Minibinder substitutions against a Cyanobium response regulator

The target is a response regulator from an unclassified Cyanobium, possibly a single domain of it.

Target sequence: MSGHQKHLSVAVVDDDPRIRELLALELADLGSTATVYASAEELLVDPQCPGFDLLLLDLVLPGIDGFKALQRLRAKGHQGQIVIISANWNLGRSQQLIAAGANDYIVKTSLLEQLPELLANLLPGLKPCPGQERALQSA

Starting minibinder: MSLREKLRRIKKRFERFDEEEIIDFLVLIKLAQRAMNNPENREEFLKKYYKLLESMSEEEKKEFKKIFKEVFQ

Structure prediction before any mutation:
């Protein structure tokens, strides 16, 4: 009888290997599977891309940056959640990203602080974790 | 106090470091958390910890150790 477990397929796009490592470790500890990409181009050509429940997308990338990647994903009809990761907090920029179709915006230095709650809040309608099929019931 | 709440409280200390250093600290903090939860992860944490310290000035080491202690005391 385990606690809550919600398995999500998550893509992480960041050219910084440390961010990819950080997110892969944290996502694994939260019960999800991370697929990591060093560029938006790699994500966009991957046939798995439409199947991810969540994309964590760095704003500043070499080549196709995160804003352009967001626009391309939404223009192609991507239905999953897209969360932008950025080096700095900027209210106006976060509003622009949300208007362009991002579901949320996180500052990189807050990833450990915010990711657990983000996952719990953004995807409550996805398949719920299998319930505690047998609470050790009363007793 | 949860790890999230501790990280929020020390966030101002991170403002004294550049983003690259903060990212390195976050990776190390995550590895430390995993080492506390499972002793089999301790060696990976220690290797990364000492490698990071080698790249720091003495002033940076002192401040980083304070941050780390506040998170995991």
């Amino acid at each position: 009888m385990s606690g809550h477990q919600k398995h999500l397929s998550v893509a992480v796009v960041d050219d910084d290997p440390r961010i990819r490592e950080l997110l892969a470790l944290e996502l694994a500890d939260l019960g999800s599977t991370a697929t990591v990409y060093a560029s938006a181009e790699e994500l966009l050509v991957d046939p798995q891309c439409p199947g991810f429940d969540l994309l964590l997308l760095d704003l500043v990338l070499p080549g196709i940056d995160g804003f352009k990647a967001l626009q391309r994903l939404r223009a192609k009809g991507h239905q999953g959640q897209i969360v932008i990761i950025s080096a700095n907090w900027n209210l106006g920029r976060s509003q622009q990203l949300i208007a362009a179709g991002a579901n949320d915006y996180i500052v990189k230095t807050s990833l450990l602080e915010q990711l657990p709650e983000l996952l719990a809040n953004l995807l409550p309608g996805l398949k719920p974790c299998p319930g505690q099929e047998r609470a050790l019931q009363s007793a | 106090m949860s790890l999230r709440e501790k990280l929020r409280r020390i966030k101002k200390r991170f403002e004294r470091f550049d983003e690259e250093e903060i990212i390195d600290f976050l990776v190390l903090i995550k590895l430390a958390q995993r080492a506390m939860n499972n002793p089999e992860n301790r060696e990976e944490f220690l290797k990364k910890y000492y490698k990071l310290l080698e790249s720091m000035s003495e002033e940076e080491k002192k401040e980083f150790k304070k941050i780390f202690k506040e998170v995991f005391q």

All structures and effects on binding described here are computed estimates, and none has been measured.

Trial 1. D24->H + L26->H changes the binder's second helix, where D24 forms a salt bridge with target R18 and L26 rests against target T109 and L112. With the starting sequence as the baseline, the pair sharply lowers predicted affinity. The model cannot place the variant reliably. Losing a negative charge and making a hydrophobic contact polar could each be responsible.

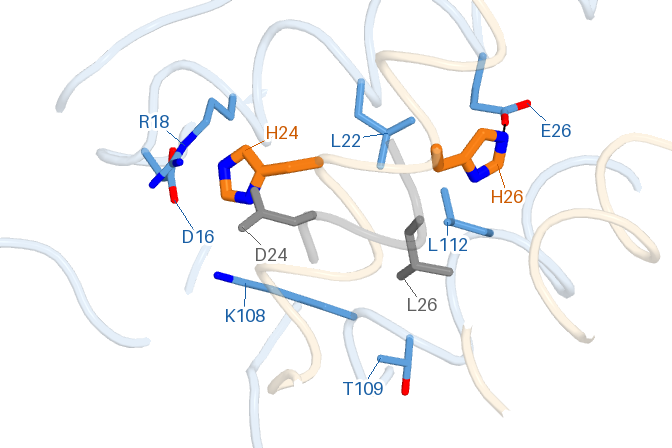
D24->H + L26->H near target R18, T109 and L112, with old side chains gray, new ones orange and target residues blue. These views use one predicted model apiece and draw its polar contacts as dashes; the text follows the consensus of the predictions, so the two can differ.

Trial 2. K30->L replaces a second-helix lysine that lies along target L22, L25 and E26 and forms salt bridges with target E26 and D29. Predicted affinity falls steeply, and no dependable binding position emerges. Leucine can imitate the hydrocarbon stem of lysine but not its charged tip, which this acidic patch probably needs.

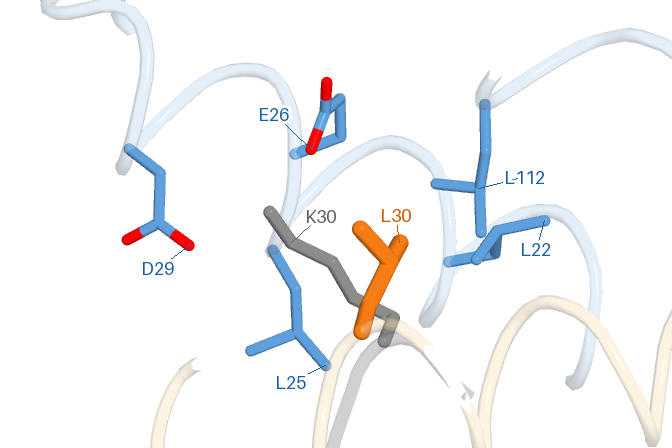
K30->L, overlaid on the earlier design's pose, with target L22, L25, E26 and D29.

Trial 3. R8->D + L31->A alters binder R8, which leans on target E113 from the first helix, and binder L31, which grazes target L25. After these substitutions, predicted affinity is lower. Neither new residue keeps hold of the target. Binder K11 loses its bonds to target S110 and E113, although binder R4 gains a salt bridge to the latter. Aspartate may be repelled by E113, but the alanine could also contribute.

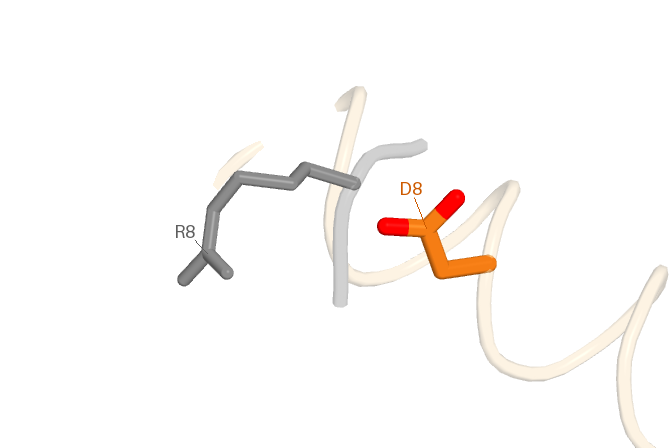
R8->D, with the old binder overlaid on the new pose and no target residue close enough to draw.

Trial 4. K11->R + V27->L involves binder K11, which hydrogen-bonds to target S110 and pairs with target E113, and binder V27, which touches target R18. There is reason to expect that the pair makes binding stronger. R11 only brushes target T109, while L27 reaches target E21 and L22 as well as R18. The longer leucine plausibly fills the space between them better, though its effect is not isolated. This variant becomes the parent sequence, on which later trials build.

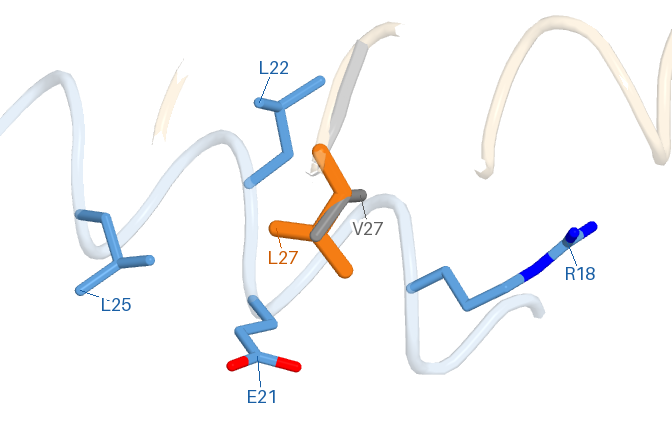
V27->L beside target R18, E21, L22 and L25.

Trial 5. E20->Q + L26->I changes binder E20, which has a salt bridge and a backbone hydrogen bond with target R18 but sits near the like-charged target D16, and binder L26, which now contacts target T109. The pair makes predicted binding much weaker. Q20 retains hydrogen bonds to R18 without the charge pairing, and I26 shifts to target L22 and L112. The lost salt bridge may matter, as may isoleucine's branching near the backbone.

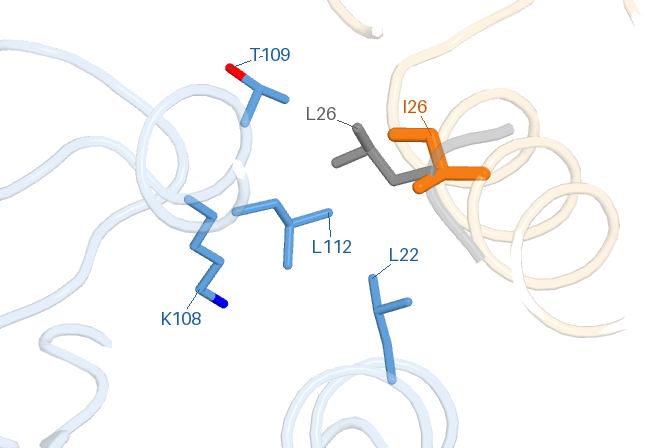
L26->I among target L22, K108, T109 and L112.

Trial 6. I22->Q + K47->R replaces binder I22, at the fringe of target T109, and binder K47, a third-helix residue with no lasting target contact. Relative to the parent sequence, the pair raises predicted affinity. Q22 settles against T109, while R47 stays off the target. Binder L7 and L26 regain target L112, and binder K48 pairs with target E21. Glutamine may suit the polar threonine, though an indirect effect of R47 is possible. Both substitutions are carried forward.

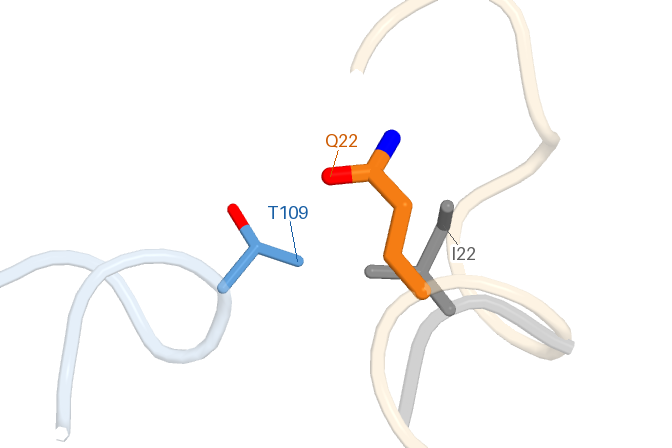
I22->Q next to target T109.

Trial 7. F14->K + L26->F alters binder F14, which skims target T109, and binder L26, now nestled among target L22, T109 and L112. The modified binder's predicted affinity drops a long way. K14 is out of contact, F26 no longer reaches target L22, and binder R11 loses a hydrogen bond to the backbone of target T109. The aromatic ring may fit poorly, or removing F14 may disturb the binder's own packing.

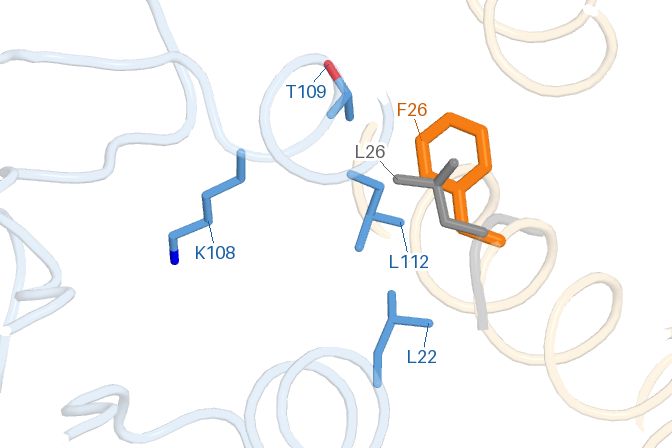
L26->F with target L22, K108, T109 and L112.

Trial 8. Q22->Y changes only the binder glutamine resting against target T109. Afterward, predicted affinity is much lower. Y22 still touches T109, and binder R11 even gains contact with that threonine, so the contacts do not explain the loss. Tyrosine may be too bulky or rigid for the site.

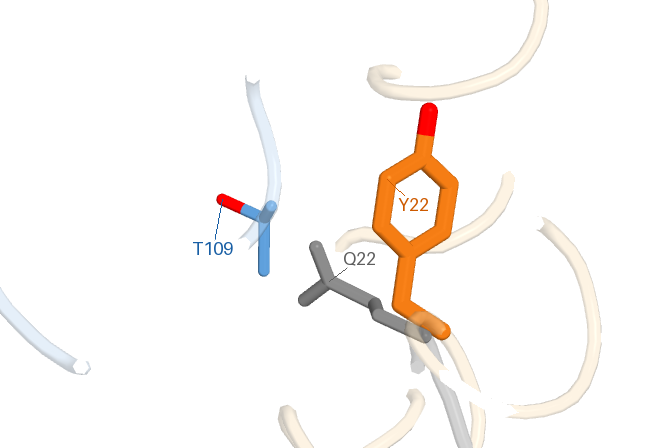
Q22->Y alongside target T109.

Trial 9. R11->Y replaces the binder arginine that hydrogen-bonds to the backbone of target T109 and forms a salt bridge with target E113. Weaker binding is expected. Y11 makes only glancing contact with target L112 and E113, while binder L7 loses both and binder E19 leaves target A87. A long, positive side chain here probably helps hold the first helix against the target.

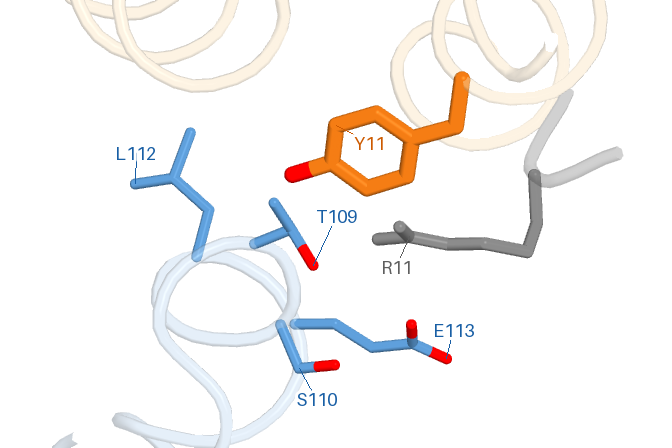
R11->Y near target T109, S110, L112 and E113.

Trial 10. R11->V + L26->P changes the same arginine, with its bonds to target T109 and E113, and the binder leucine lying among target L22, T109 and L112. The pair makes modelled binding far weaker, leaving the binder's placement uncertain. Valine cannot form a salt bridge, and proline tends to break a helix, so either could be at fault.

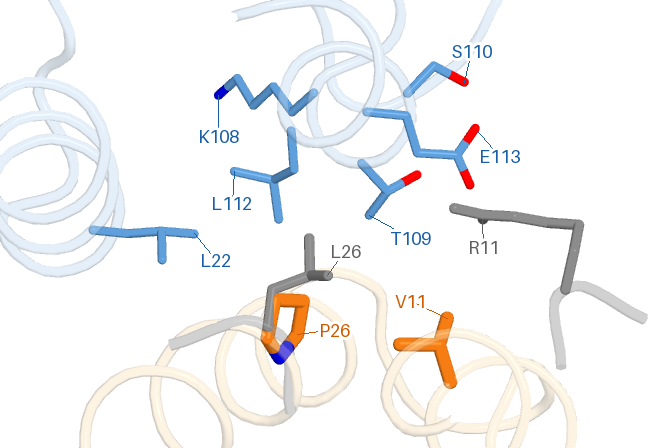
R11->V + L26->P with target L22, T109, L112 and E113.

Trial 11. L7->R replaces a first-helix leucine that sits against target L112 and E113. Compared with the parent sequence, it greatly lowers predicted affinity. R7 forms a salt bridge with target E26 instead, while binder L26 loses target L22 and binder R11 loses its hydrogen bond to target T109. The new charge pair apparently cannot make up for the hydrophobic packing it displaces.

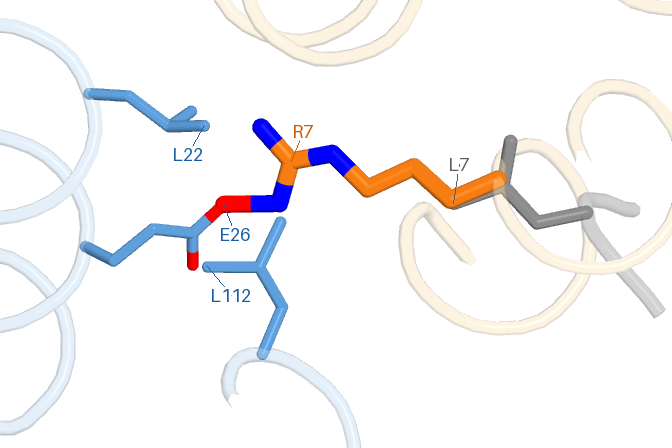
L7->R, with the old binder overlaid on the new pose, near target L22, E26 and L112.

Trial 12. K30->I returns to the binder lysine, which spans target L22, L25 and L112 and pairs with target E26 and D29. With this substitution, predicted affinity falls sharply. I30 still touches target L25, E26 and L112, but the salt bridges are gone. Together with K30->L, this suggests that hydrophobic contact alone is insufficient here.

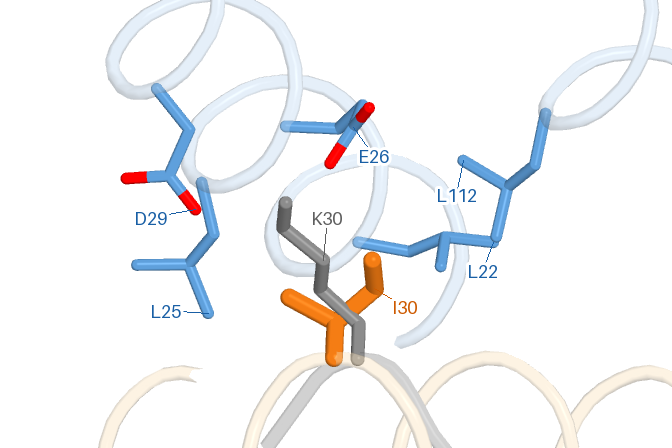
K30->I among target L22, L25, E26, D29 and L112.

Trial 13. R4->A + E20->D shortens binder R4, which touches target E113, and binder E20, with its salt bridge and backbone hydrogen bond to target R18. After the pair, predicted affinity is higher. A4 and D20 preserve those contacts, and binder R8 gains a hydrogen bond to the backbone of target E113. Smaller side chains may let the helices seat better, though neither can be credited separately. This is the new parent sequence.

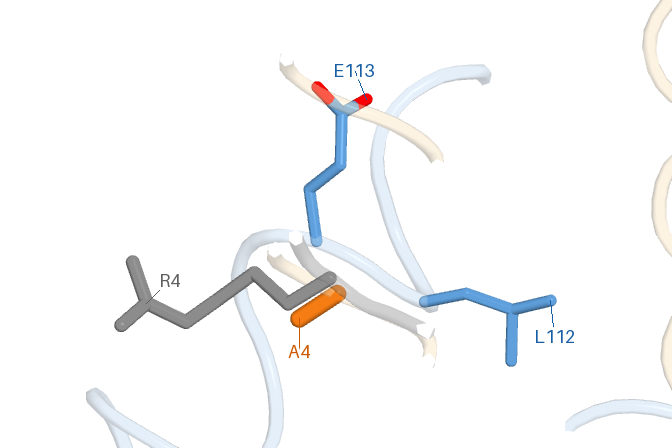
R4->A beside target L112 and E113.

Trial 14. E63->N removes a charge from the binder's fourth helix, at a position with no persistent target contact. The model gives reason to expect stronger binding. N63 also stays clear of the target. Binder Q22 gains a hydrogen bond to target T109 and binder E44 is no longer close to the like-charged target E21, while binder I23 and L31 lose contacts with target K108 and L25, respectively. The benefit is presumably indirect, and N63 joins the parent sequence.

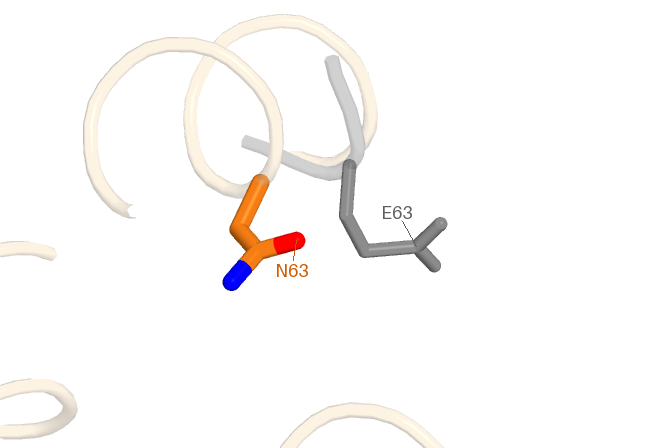
E63->N, with no target residue close enough to draw.

Trial 15. L7->V + E21->V changes binder L7, which lies against target L112, and binder E21, which makes no regular contact with the target. The pair makes predicted binding weaker. V7 touches target L112 and E113, binder L3 also reaches L112, and V21 remains off the interface. These contacts offer no clear explanation, although valine favors helices less than either residue it replaces.

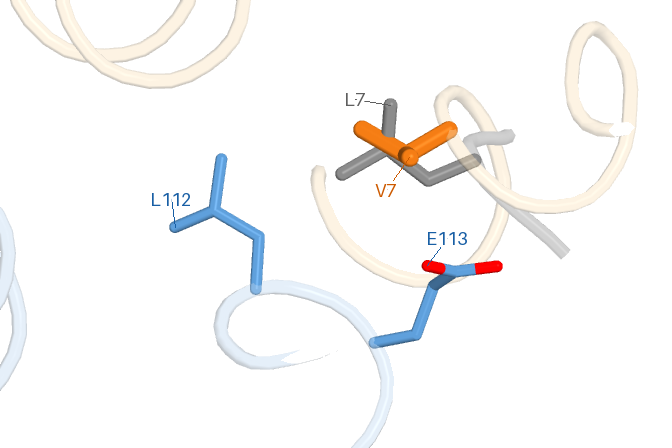
L7->V next to target L112 and E113.

Trial 16. I23->M + L26->I alters binder I23, which covers target R18 and I19, and binder L26, set among target L22, T109 and L112. Against the parent sequence, the pair lowers predicted affinity by a wide margin. M23 keeps target I19 but trades R18 for K108 and T109, while I26 has the same partners as leucine. Losing the packing against R18 may be costly, but L26->I is also shared with trial 5, so the cause remains open.

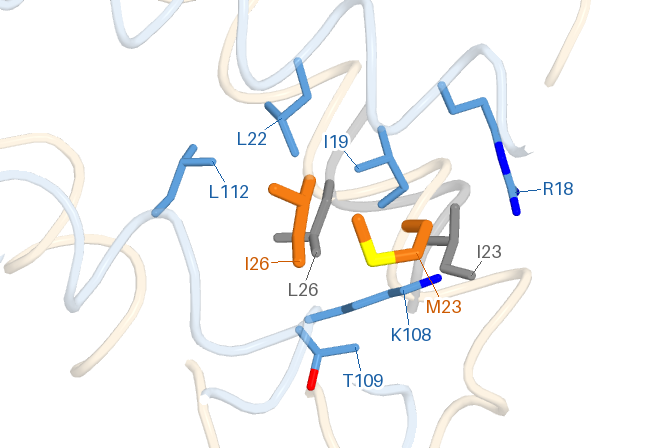
I23->M + L26->I, with the old binder overlaid on the new pose, near target R18, I19, L22, T109 and L112.

Trial 17. A4->K + L27->W enlarges binder A4, beside target E113, and binder L27, which contacts target R18, E21 and L22. Predicted affinity falls substantially. K4 touches E113 without forming a salt bridge. W27 keeps R18 and hydrogen-bonds to target E21 but loses target L22, and binder R8 and Q22 lose their hydrogen bonds to the target. Tryptophan may be too large for the space, although the lysine could share the blame.

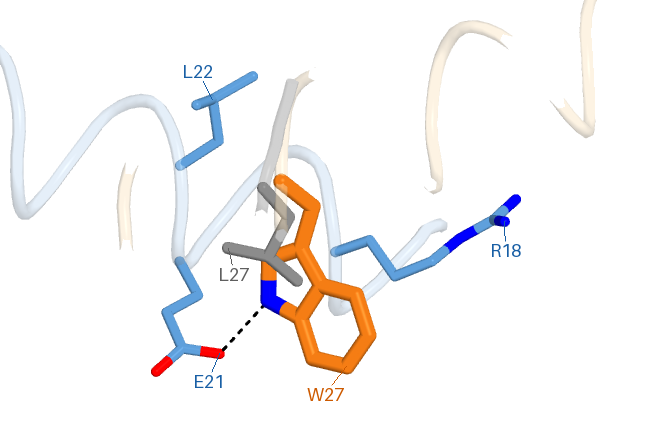
L27->W with target R18, E21 and L22.

Trial 18. E15->D shortens a first-helix residue that has no sustained contact with the target. After this substitution, predicted affinity is far lower. D15 does not engage the target either, yet binder R8 and Q22 lose their hydrogen bonds to target E113 and T109, and binder E44 again nears target E21. Aspartate's lower helix propensity could shift the first helix, but no direct contact accounts for the result.

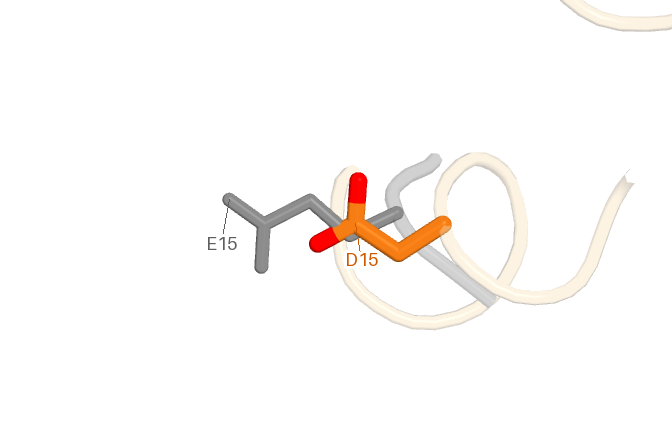
E15->D, with no target residue near enough to be shown.

Trial 19. A4->P + R11->M replaces binder A4, which touches target E113, and binder R11, which forms a salt bridge with it. Binding is expected to be much weaker. P4 keeps its contact, but M11 disengages. Binder R8 takes over the salt bridge while losing its hydrogen bond to the backbone of E113. The result fits a preference for positive charge at position 11, though proline may also distort the helix.

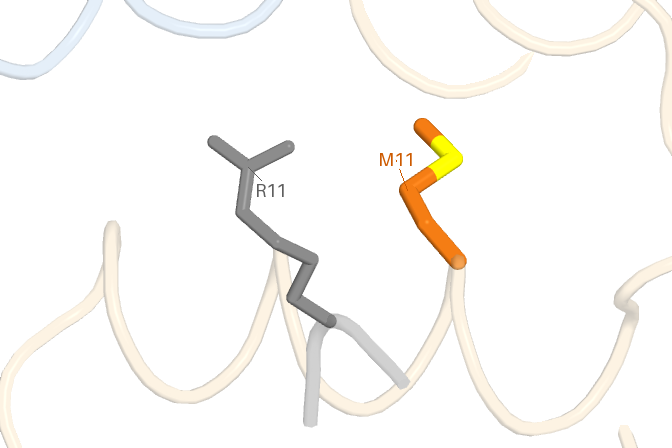
R11->M, with the old binder overlaid on the new pose and no target residue within drawing range.

The best design overall is the parent sequence from trial 14, carrying R4->A + K11->R + E20->D + I22->Q + V27->L + K47->R + E63->N. It is predicted to bind far better than the starting minibinder, and its interface is modelled with confidence.

Final sequence: MSLAEKLRRIRKRFERFDEDEQIDFLLLIKLAQRAMNNPENREEFLRKYYKLLESMSEEEKKNFKKIFKEVFQ

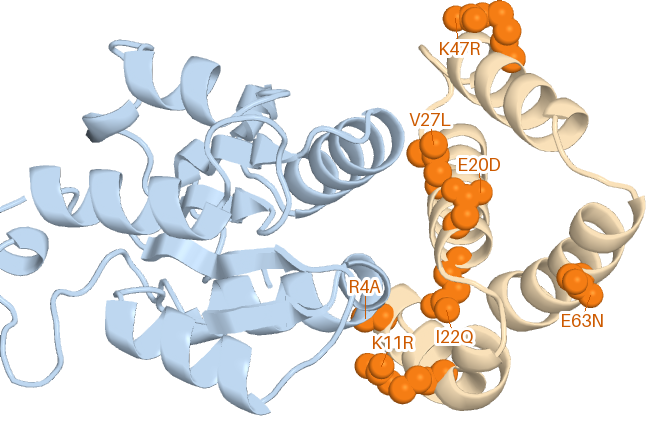
The whole final complex, with the target pale blue, the binder pale orange and side chains that differ from the start as orange spheres.

The predictions favor a binder whose second helix combines medium-sized aliphatic residues with matched charges. Binder I23, L26 and L27 cover target R18, I19, L22, T109 and L112. Every variant replacing L26 fares much worse, although each also carries another substitution. At one end, acidic binder residues 20 and 24 pair with target R18. At the other, binder K30 pairs with target E26 and D29, and binder R34 adds to the hold on D29. The need for charge is best supported at position 30, where leucine and isoleucine each cause a large predicted loss on their own.

On the binder's first helix, the predictions favor leucine at position 7 against target L112, arginines at 8 and 11 toward target E113, and possibly a small residue at 4. Binder Q22 offers a flexible polar partner for target T109. From the third helix, binder F45 meets target L25 and binder K48 pairs with target E21.

The predictions argue against removing the paired charges or putting arginine at binder position 7 or tyrosine at 22. Less directly, they disfavor aromatic rings at 26 and 27 and proline within the helices. Even away from the interface, small substitutions deserve individual testing, since E63->N raises predicted affinity and E15->D sharply lowers it.